# Reading a minibinder's interface with CcdB, one mutant at a time

The surface this minibinder covers on the bacterial toxin CcdB spans several strands, the loops and helical stretches around them, and the toxin's C-terminal tail. It mixes exposed hydrophobic side chains with acidic ones. The 81-residue binder meets it mainly through its second and third helices.

Target sequence: MARFDIYPNPIEPDRADFPFVLEIQSDLLYQFAERVCVPLARPGAFPGMTARFNPAIVVSHHTVHLHPLGIAVFLQSELRQSCNSAKAQMLEIETALDMLLRGY

Starting binder: SERERKLQRFLSHFGLDPNDERARFLALIVALGTTARKLNREVYGDDPKLKARNERYRARQAAVIESAGYDADGAERALNS

Modelled complex:
């Protein structure tokens, strides 16, 4: 379990539009049971996506988009087997998250 | 910074050690979630699907904070003051 790992979304009502979640918390925090994740959205799941705030990520041959405004907390026990990693897109993801974190 | 000020308000509200990594992590969860949900409402308005998801995530955050032994409503108020 590492930062930028991608998991199936454990919340059933969300899966149709948000099939995956992306772990974004620092590796220094993995001693805690809580995991901070951002949903990955299917194209068209919500209006007004931009390439900068909602960068595209490919998971198992599907293109999904980061949804920073859906940031949520999960328990480690809910996050099953990782299906991919977006670590190669770290800079792009961090830029999008910085847009959310402005003013903190 | 504003992030550090919000963090200190959370820690002070619950009488927590400012160097407690667990307490600081929980404060970050509340701060990020509260900000994201506020922006979600401002950007997407009353879209029923996004509103329902937003409320599920708020409830999830509250459950995590309360399972850690803190008042979730109080934590949100402290960060918004």
């Amino acid at each position: 379990m590492a930062r930028f790992d991608i998991y199936p979304n454990p919340i059933e009502p969300d899966r149709a539009d948000f099939p995956f979640v992306l772990e974004i918390q620092s590796d220094l925090l993995y001693q805690f049971a809580e995991r901070v994740c951002v949903p990955l959205a299917r194209p068209g799941a919500f209006p007004g996506m931009t390439a900068r705030f909602n960068p595209a990520i490919v998971v198992s041959h599907h293109t999904v988009h980061l949804h920073p405004l859906g940031i949520a907390v999960f328990l480690q026990s809910e996050l099953r087997q990782s299906c991919n990693s977006a670590k190669a897109q770290m800079l792009e993801i961090e830029t999008a998250l910085d847009m959310l974190l402005r003013g903190y | 910074s504003e992030r550090e000020r919000k963090l200190q308000r959370f820690l002070s509200h619950f009488g927590l050690d400012p160097n407690d990594e667990r307490a600081r992590f929980l404060a970050l969860i509340v701060a990020l979630g509260t900000t994201a949900r506020k922006l979600n409402r401002e950007v997407y308005g009353d879209d029923p699907k996004l509103k329902a998801r937003n409320e599920r995530y708020r409830a999830r955050q509250a459950a995590v904070i309360e399972s850690a032994g803190y008042d979730a409503d109080g934590a949100e108020r402290a960060l918004n003051s």

Every structure and effect on binding here is computed by a predictive model, not measured. Each mutant is compared with the parent sequence, meaning the best design up to that point.

## R53K

Problem: What does exchanging arginine for lysine do in the binder's third helix?

Solution: R53K ranks about the same, so the parent sequence stays. Lysine keeps the hydrogen bond to target H67 and the contact with target F18, while its other packing shifts from H67 to D14. The two long, positive side chains seem interchangeable here.

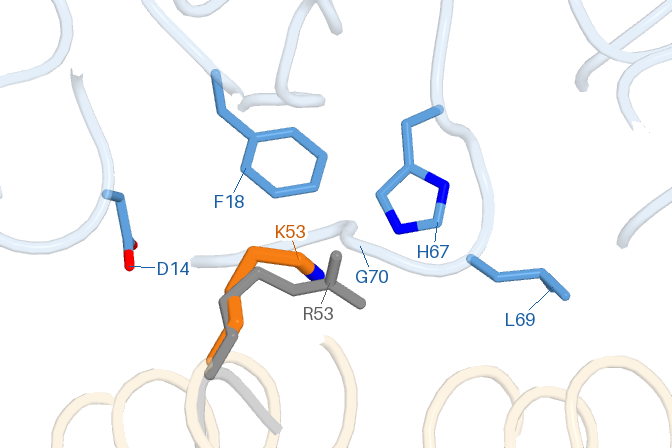
R53K beside target D14, F18 and H67, with the old side chain in gray, the new one in orange and target residues in blue. Dashes in these pictures mark polar contacts in a single prediction; the discussion ignores those that don't recur across predictions.

## F25Y

Problem: Does it matter if this ring in the second helix carries a hydroxyl?

Solution: F25Y leaves predicted affinity essentially unchanged and is not kept. The ring still lies against target L29, F32, E34 and V36, adding hydrogen bonds to target Q25 and the E34 backbone. These may only repay the cost of taking the hydroxyl out of water.

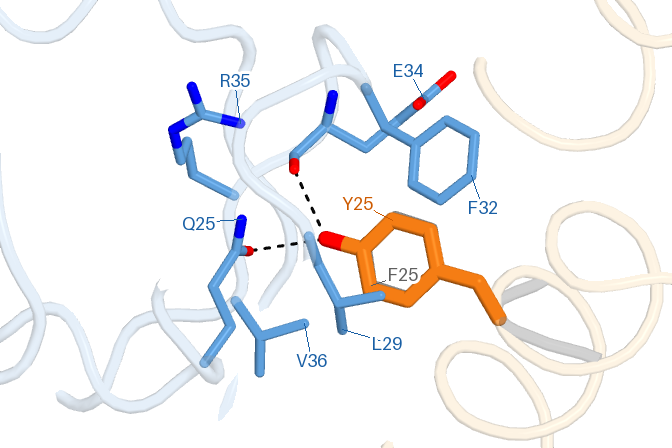
F25Y among target Q25, L29, F32, E34 and V36.

## N40I

Problem: How does isoleucine compare with a polar asparagine in the second helix?

Solution: N40I ranks worse and is dropped. Isoleucine still touches target L69 but cannot hydrogen bond to its backbone. Binder V43 also loses target L69, and binder Y44 and R53 stop packing against target H67. The β-branched side chain may fit this spot awkwardly and disturb its neighbours.

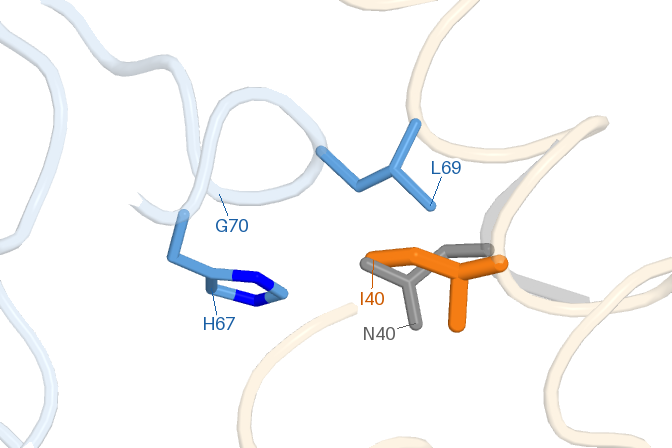
N40I next to target H67, L69 and G70.

## E21L+R53L

Problem: What happens when a charged residue in each main interface helix becomes leucine?

Solution: E21L+R53L ranks better and becomes the parent sequence. Binder E21 only grazes target Q31 and F32, whereas L21 settles against target L29 and F32. Binder L53 gives up the hydrogen bond to target H67 and rests on target D14 and F18. Covering hydrophobic surface plausibly helps, though neither substitution can be credited alone.

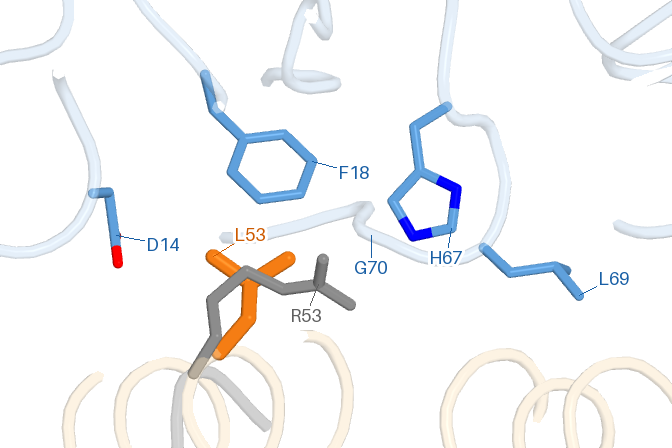
R53L with target D14, F18 and H67.

## L21Y+K49W

Problem: How do large aromatic residues fare at opposite ends of the interface?

Solution: Predicted affinity is far lower for L21Y+K49W, which is discarded. Binder Y21 keeps target F32 but loses L29. In the third helix, W49 contacts target D14, D17 and F18, replacing lysine's salt bridge to D17 with a hydrogen bond. Either ring may be too bulky, but their effects cannot be separated.

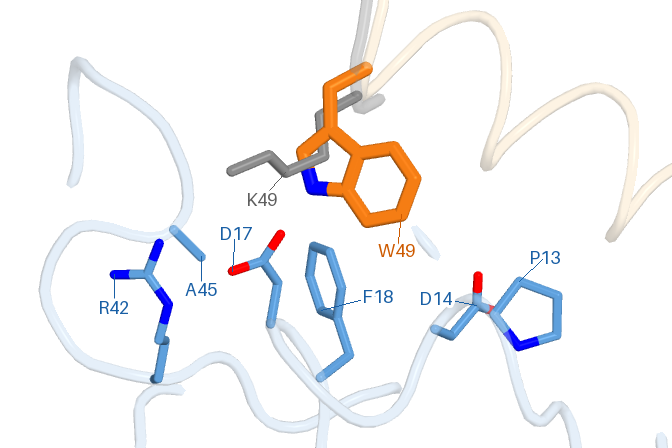
K49W near target D14, D17, F18 and R42.

## Y57D

Problem: What follows when a tyrosine in the third helix becomes a small acid?

Solution: Y57D ranks level with the parent sequence, which stays. Tyrosine touches target I11, P39, G70 and A72, while aspartate keeps only A72 and sits near the like charge of target D14. That this costs so little suggests the ring contributes less than its contacts imply.

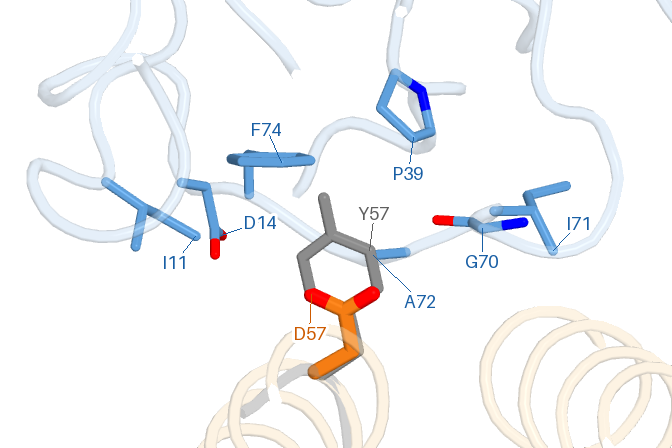
Y57D among target I11, D14, P39, G70 and A72.

## E2R+L39M

Problem: What comes of reversing a charge in the first helix and placing methionine in the second?

Solution: E2R+L39M makes no clear difference to the ranking and is left behind. Binder E2 rests on target G103, whereas R2 only brushes the tail. Binder M39 retains leucine's contacts with target L69 and Y104 and adds M99. Both changes may be minor, or they may cancel.

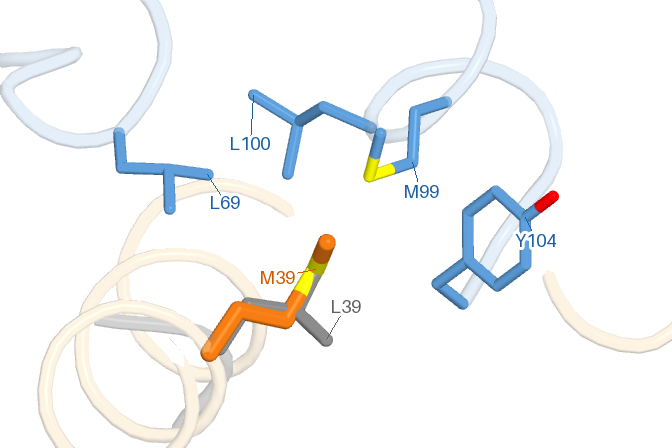
L39M beside target L69, M99, L100 and Y104.

## Y57N

Problem: How does a small, neutral amide do at binder position 57?

Solution: Y57N has higher predicted affinity and is carried forward. Asparagine sheds much of tyrosine's packing but keeps target A72 and hydrogen bonds to the backbone of target G70. Binder A36 also gains contact with target L100. Since the similarly sized aspartate brings no gain, the likely advantage is an amide that donates a hydrogen bond without repelling target D14.

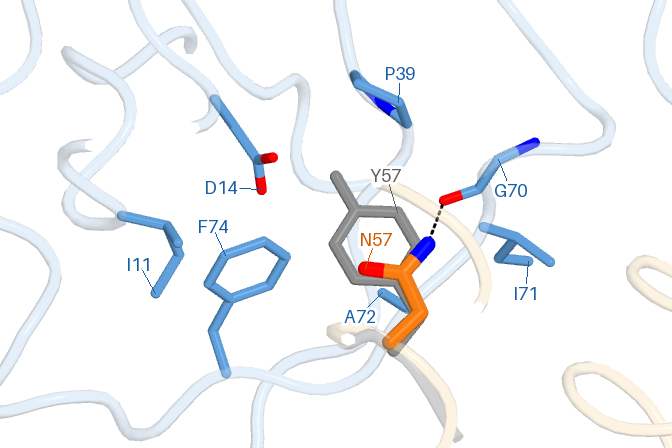
Y57N with target D14, G70 and A72.

## F25I+N40L

Problem: What do two aliphatic replacements do along the second helix?

Solution: F25I+N40L ranks far worse, and the parent sequence stands. Binder I25 holds target L29 and F32 but no longer reaches Q25, E34 or V36. Binder L40 loses the hydrogen bond to the target L69 backbone, and packing by binder L32, V43 and Y44 thins. Isoleucine may underfill the ring's site, although this pair alone cannot assign the loss.

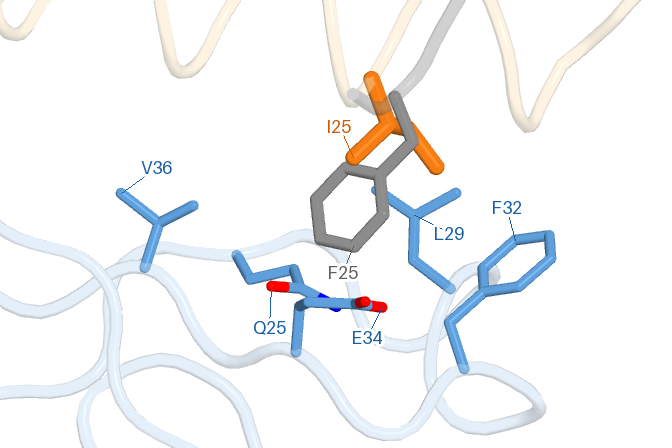
F25I among target Q25, L29, F32, E34 and V36.

## K49G

Problem: What is the effect of removing the side chain at binder position 49?

Solution: Predicted affinity holds steady with K49G, which is not adopted. Glycine has no lasting target contact, losing both the salt bridge to target D17 and the hydrogen bond to the A45 backbone. Lysine also sits near the positive target R42, so its attraction and repulsion may roughly balance.

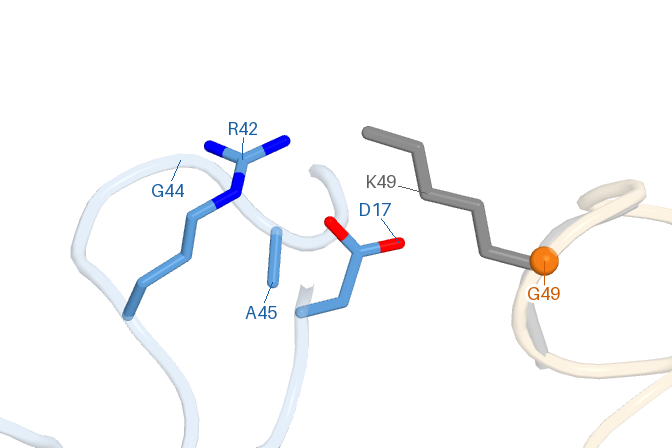
K49G near target D17, R42 and A45.

## L21I+L39Y

Problem: What if two leucines in the second helix become isoleucine and tyrosine?

Solution: L21I+L39Y ranks much like the parent sequence, so both leucines stay. Binder I21 touches target F32 but loses L29, while binder Y39 leans on target L69 just as leucine does. The larger ring appears to find nothing extra to hold.

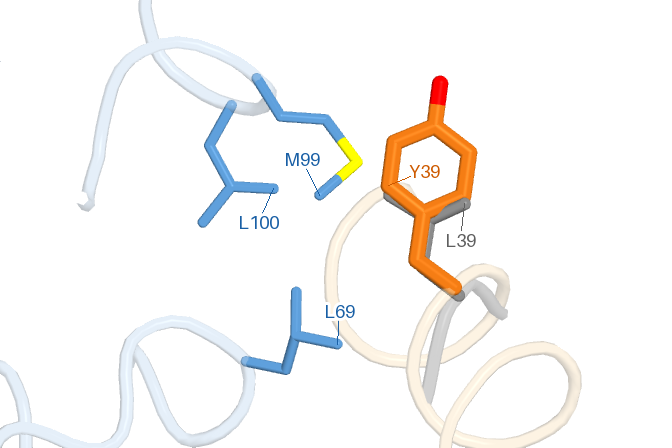
L39Y beside target L69, M99 and L100.

## L21E+Y44A

Problem: What results from restoring glutamate at one end of the second helix and trimming a tyrosine at the other?

Solution: L21E+Y44A lowers predicted affinity and is rejected. Binder E21 trades packing against target L29 and F32 for a hydrogen bond to Q31. Binder A44 cannot reach target F46, H67 or L69, and binder N40 loses its bond to the target backbone. Both substitutions remove hydrophobic contact, so either could be responsible.

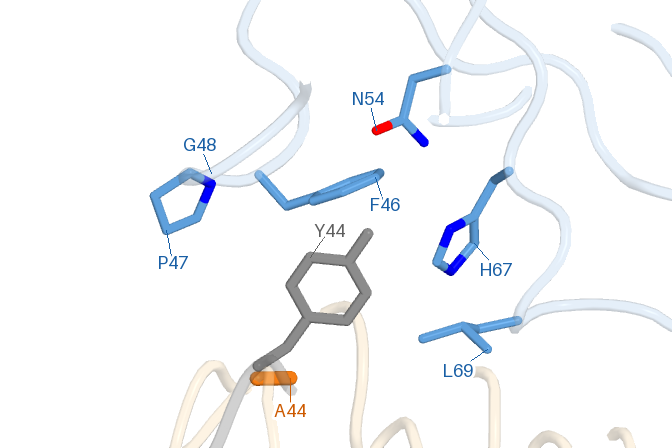
Y44A with target F46, P47, H67 and L69.

## L7I

Problem: Does swapping leucine for its isomer in the first helix register?

Solution: L7I ranks better and joins the parent sequence. Neither side chain makes a persistent contact with CcdB, so the contacts do not explain this result. An effect on the binder's own packing is one possibility.

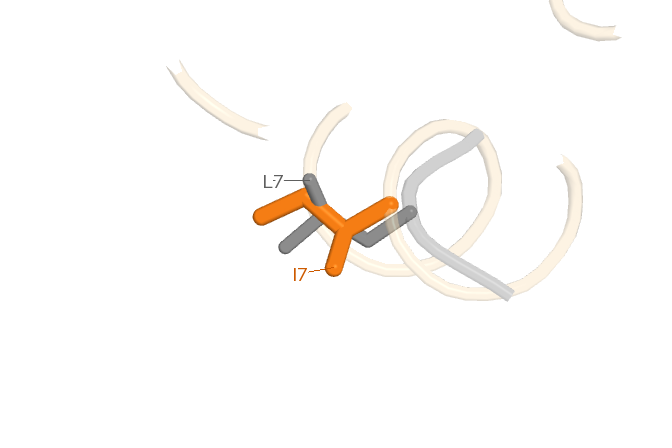
L7I, with no target residue close enough to be drawn.

## N40L

Problem: How does leucine at binder position 40 behave on its own?

Solution: N40L ranks about even, and asparagine stays. Leucine touches target L69 without the backbone hydrogen bond, while binder Y44 shifts from target H67 and L69 to P47. The bond therefore looks dispensable, pointing to shape as the trouble with N40I. It also makes F25I the likelier cause of the drop in F25I+N40L, though the parent sequence has since changed.

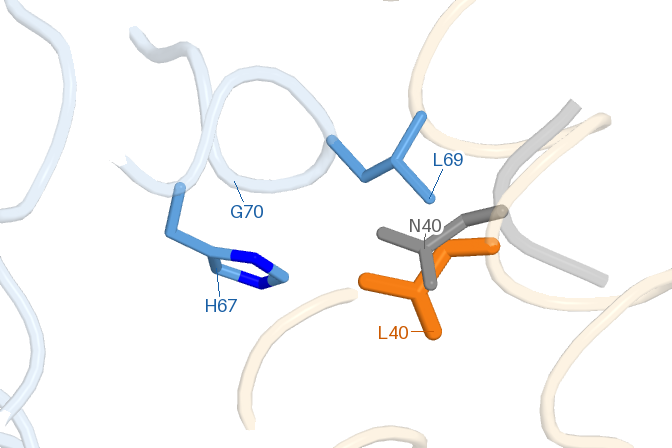
N40L next to target H67, L69 and G70.

## L32F+K49Y

Problem: What does a new aromatic ring in each main interface helix do?

Solution: L32F+K49Y ranks worse and is set aside. Binder F32 keeps target I71 and adds L101. Binder Y49 exchanges the salt bridge with target D17 for a hydrogen bond and reaches target F18. Nearby, binder L50, L53 and R56 lose packing against target H67, D14 and P13, respectively. Added bulk at either position may unsettle the third helix.

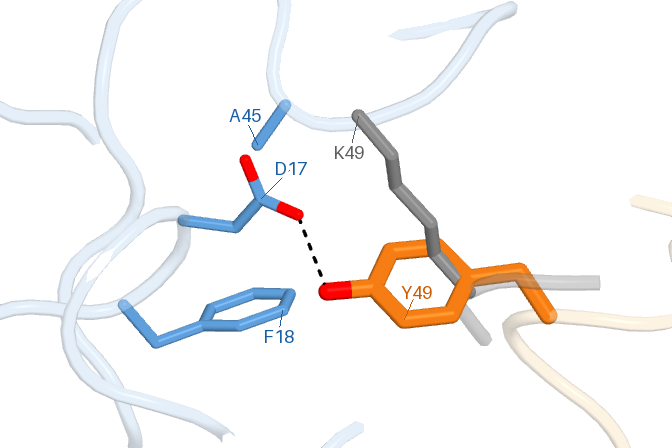
K49Y near target D17, F18 and A45.

## L39R+L79V

Problem: How does arginine in the second helix fare alongside valine in the fourth?

Solution: Predicted affinity is higher for L39R+L79V, and both substitutions are kept. Where leucine touches target L69, binder R39 lies against target L100 and hydrogen bonds to the backbones of M99 and L100. Binder E2 and R3 gain contacts with the target's tail, while binder V43 and Y44 let go of target L69.

Arginine suits the exposed carbonyls at a helix end, which may explain why this pair gains when those containing M39 or Y39 do not. Binder position 79 has no stable target contact before or after, but an indirect contribution remains possible.

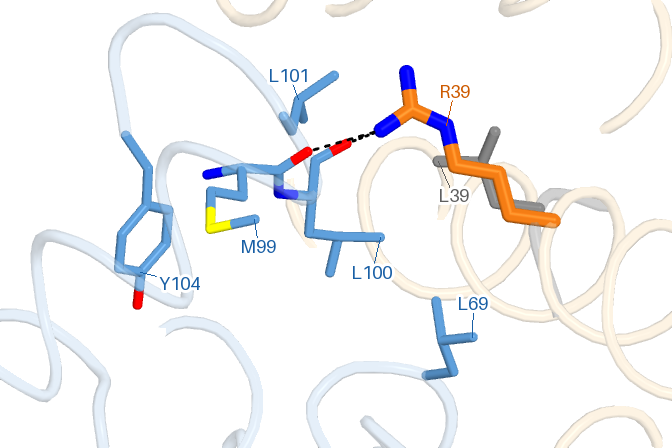
L39R with target L69, M99, L100 and L101.

## The combined design: L7I+E21L+L39R+R53L+Y57N+L79V

The best design overall ranks far better than the start, and its interface is predicted with confidence.

Final binder: SERERKIQRFLSHFGLDPNDLRARFLALIVALGTTARKRNREVYGDDPKLKALNERNRARQAAVIESAGYDADGAERAVNS

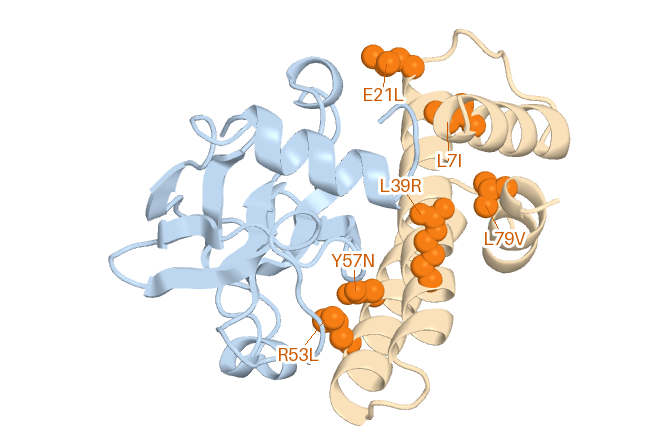
The final complex, with CcdB in pale blue, the binder in pale orange and side chains that differ from the start as orange spheres.

## What CcdB wants from a binder

The predictions favor a largely hydrophobic face on the binder's second helix. That means an aliphatic residue at position 21 against target F32, and phenylalanine or tyrosine at 25 spanning target L29, F32 and V36. Tyrosine at 44, beside target F46, also seems worth keeping, although the evidence for 21 and 44 comes from paired substitutions.

They also favor polar groups that reach the target's backbone: binder N57 at target G70 and, less certainly, binder R39 at target M99 and L100. Binder position 53 accepts leucine or a long positive side chain, and position 40 takes asparagine or leucine. Binder R22, R56 and R60 form modelled salt bridges with target E34, D14 and E78, but no mutant tests them.

The choices to avoid are isoleucine at binder position 40 and, judging from paired substitutions, loss of the ring at 25 or 44 and new aromatic bulk at 21, 32 or 49. Extra contacts alone do not reliably raise predicted affinity against this surface.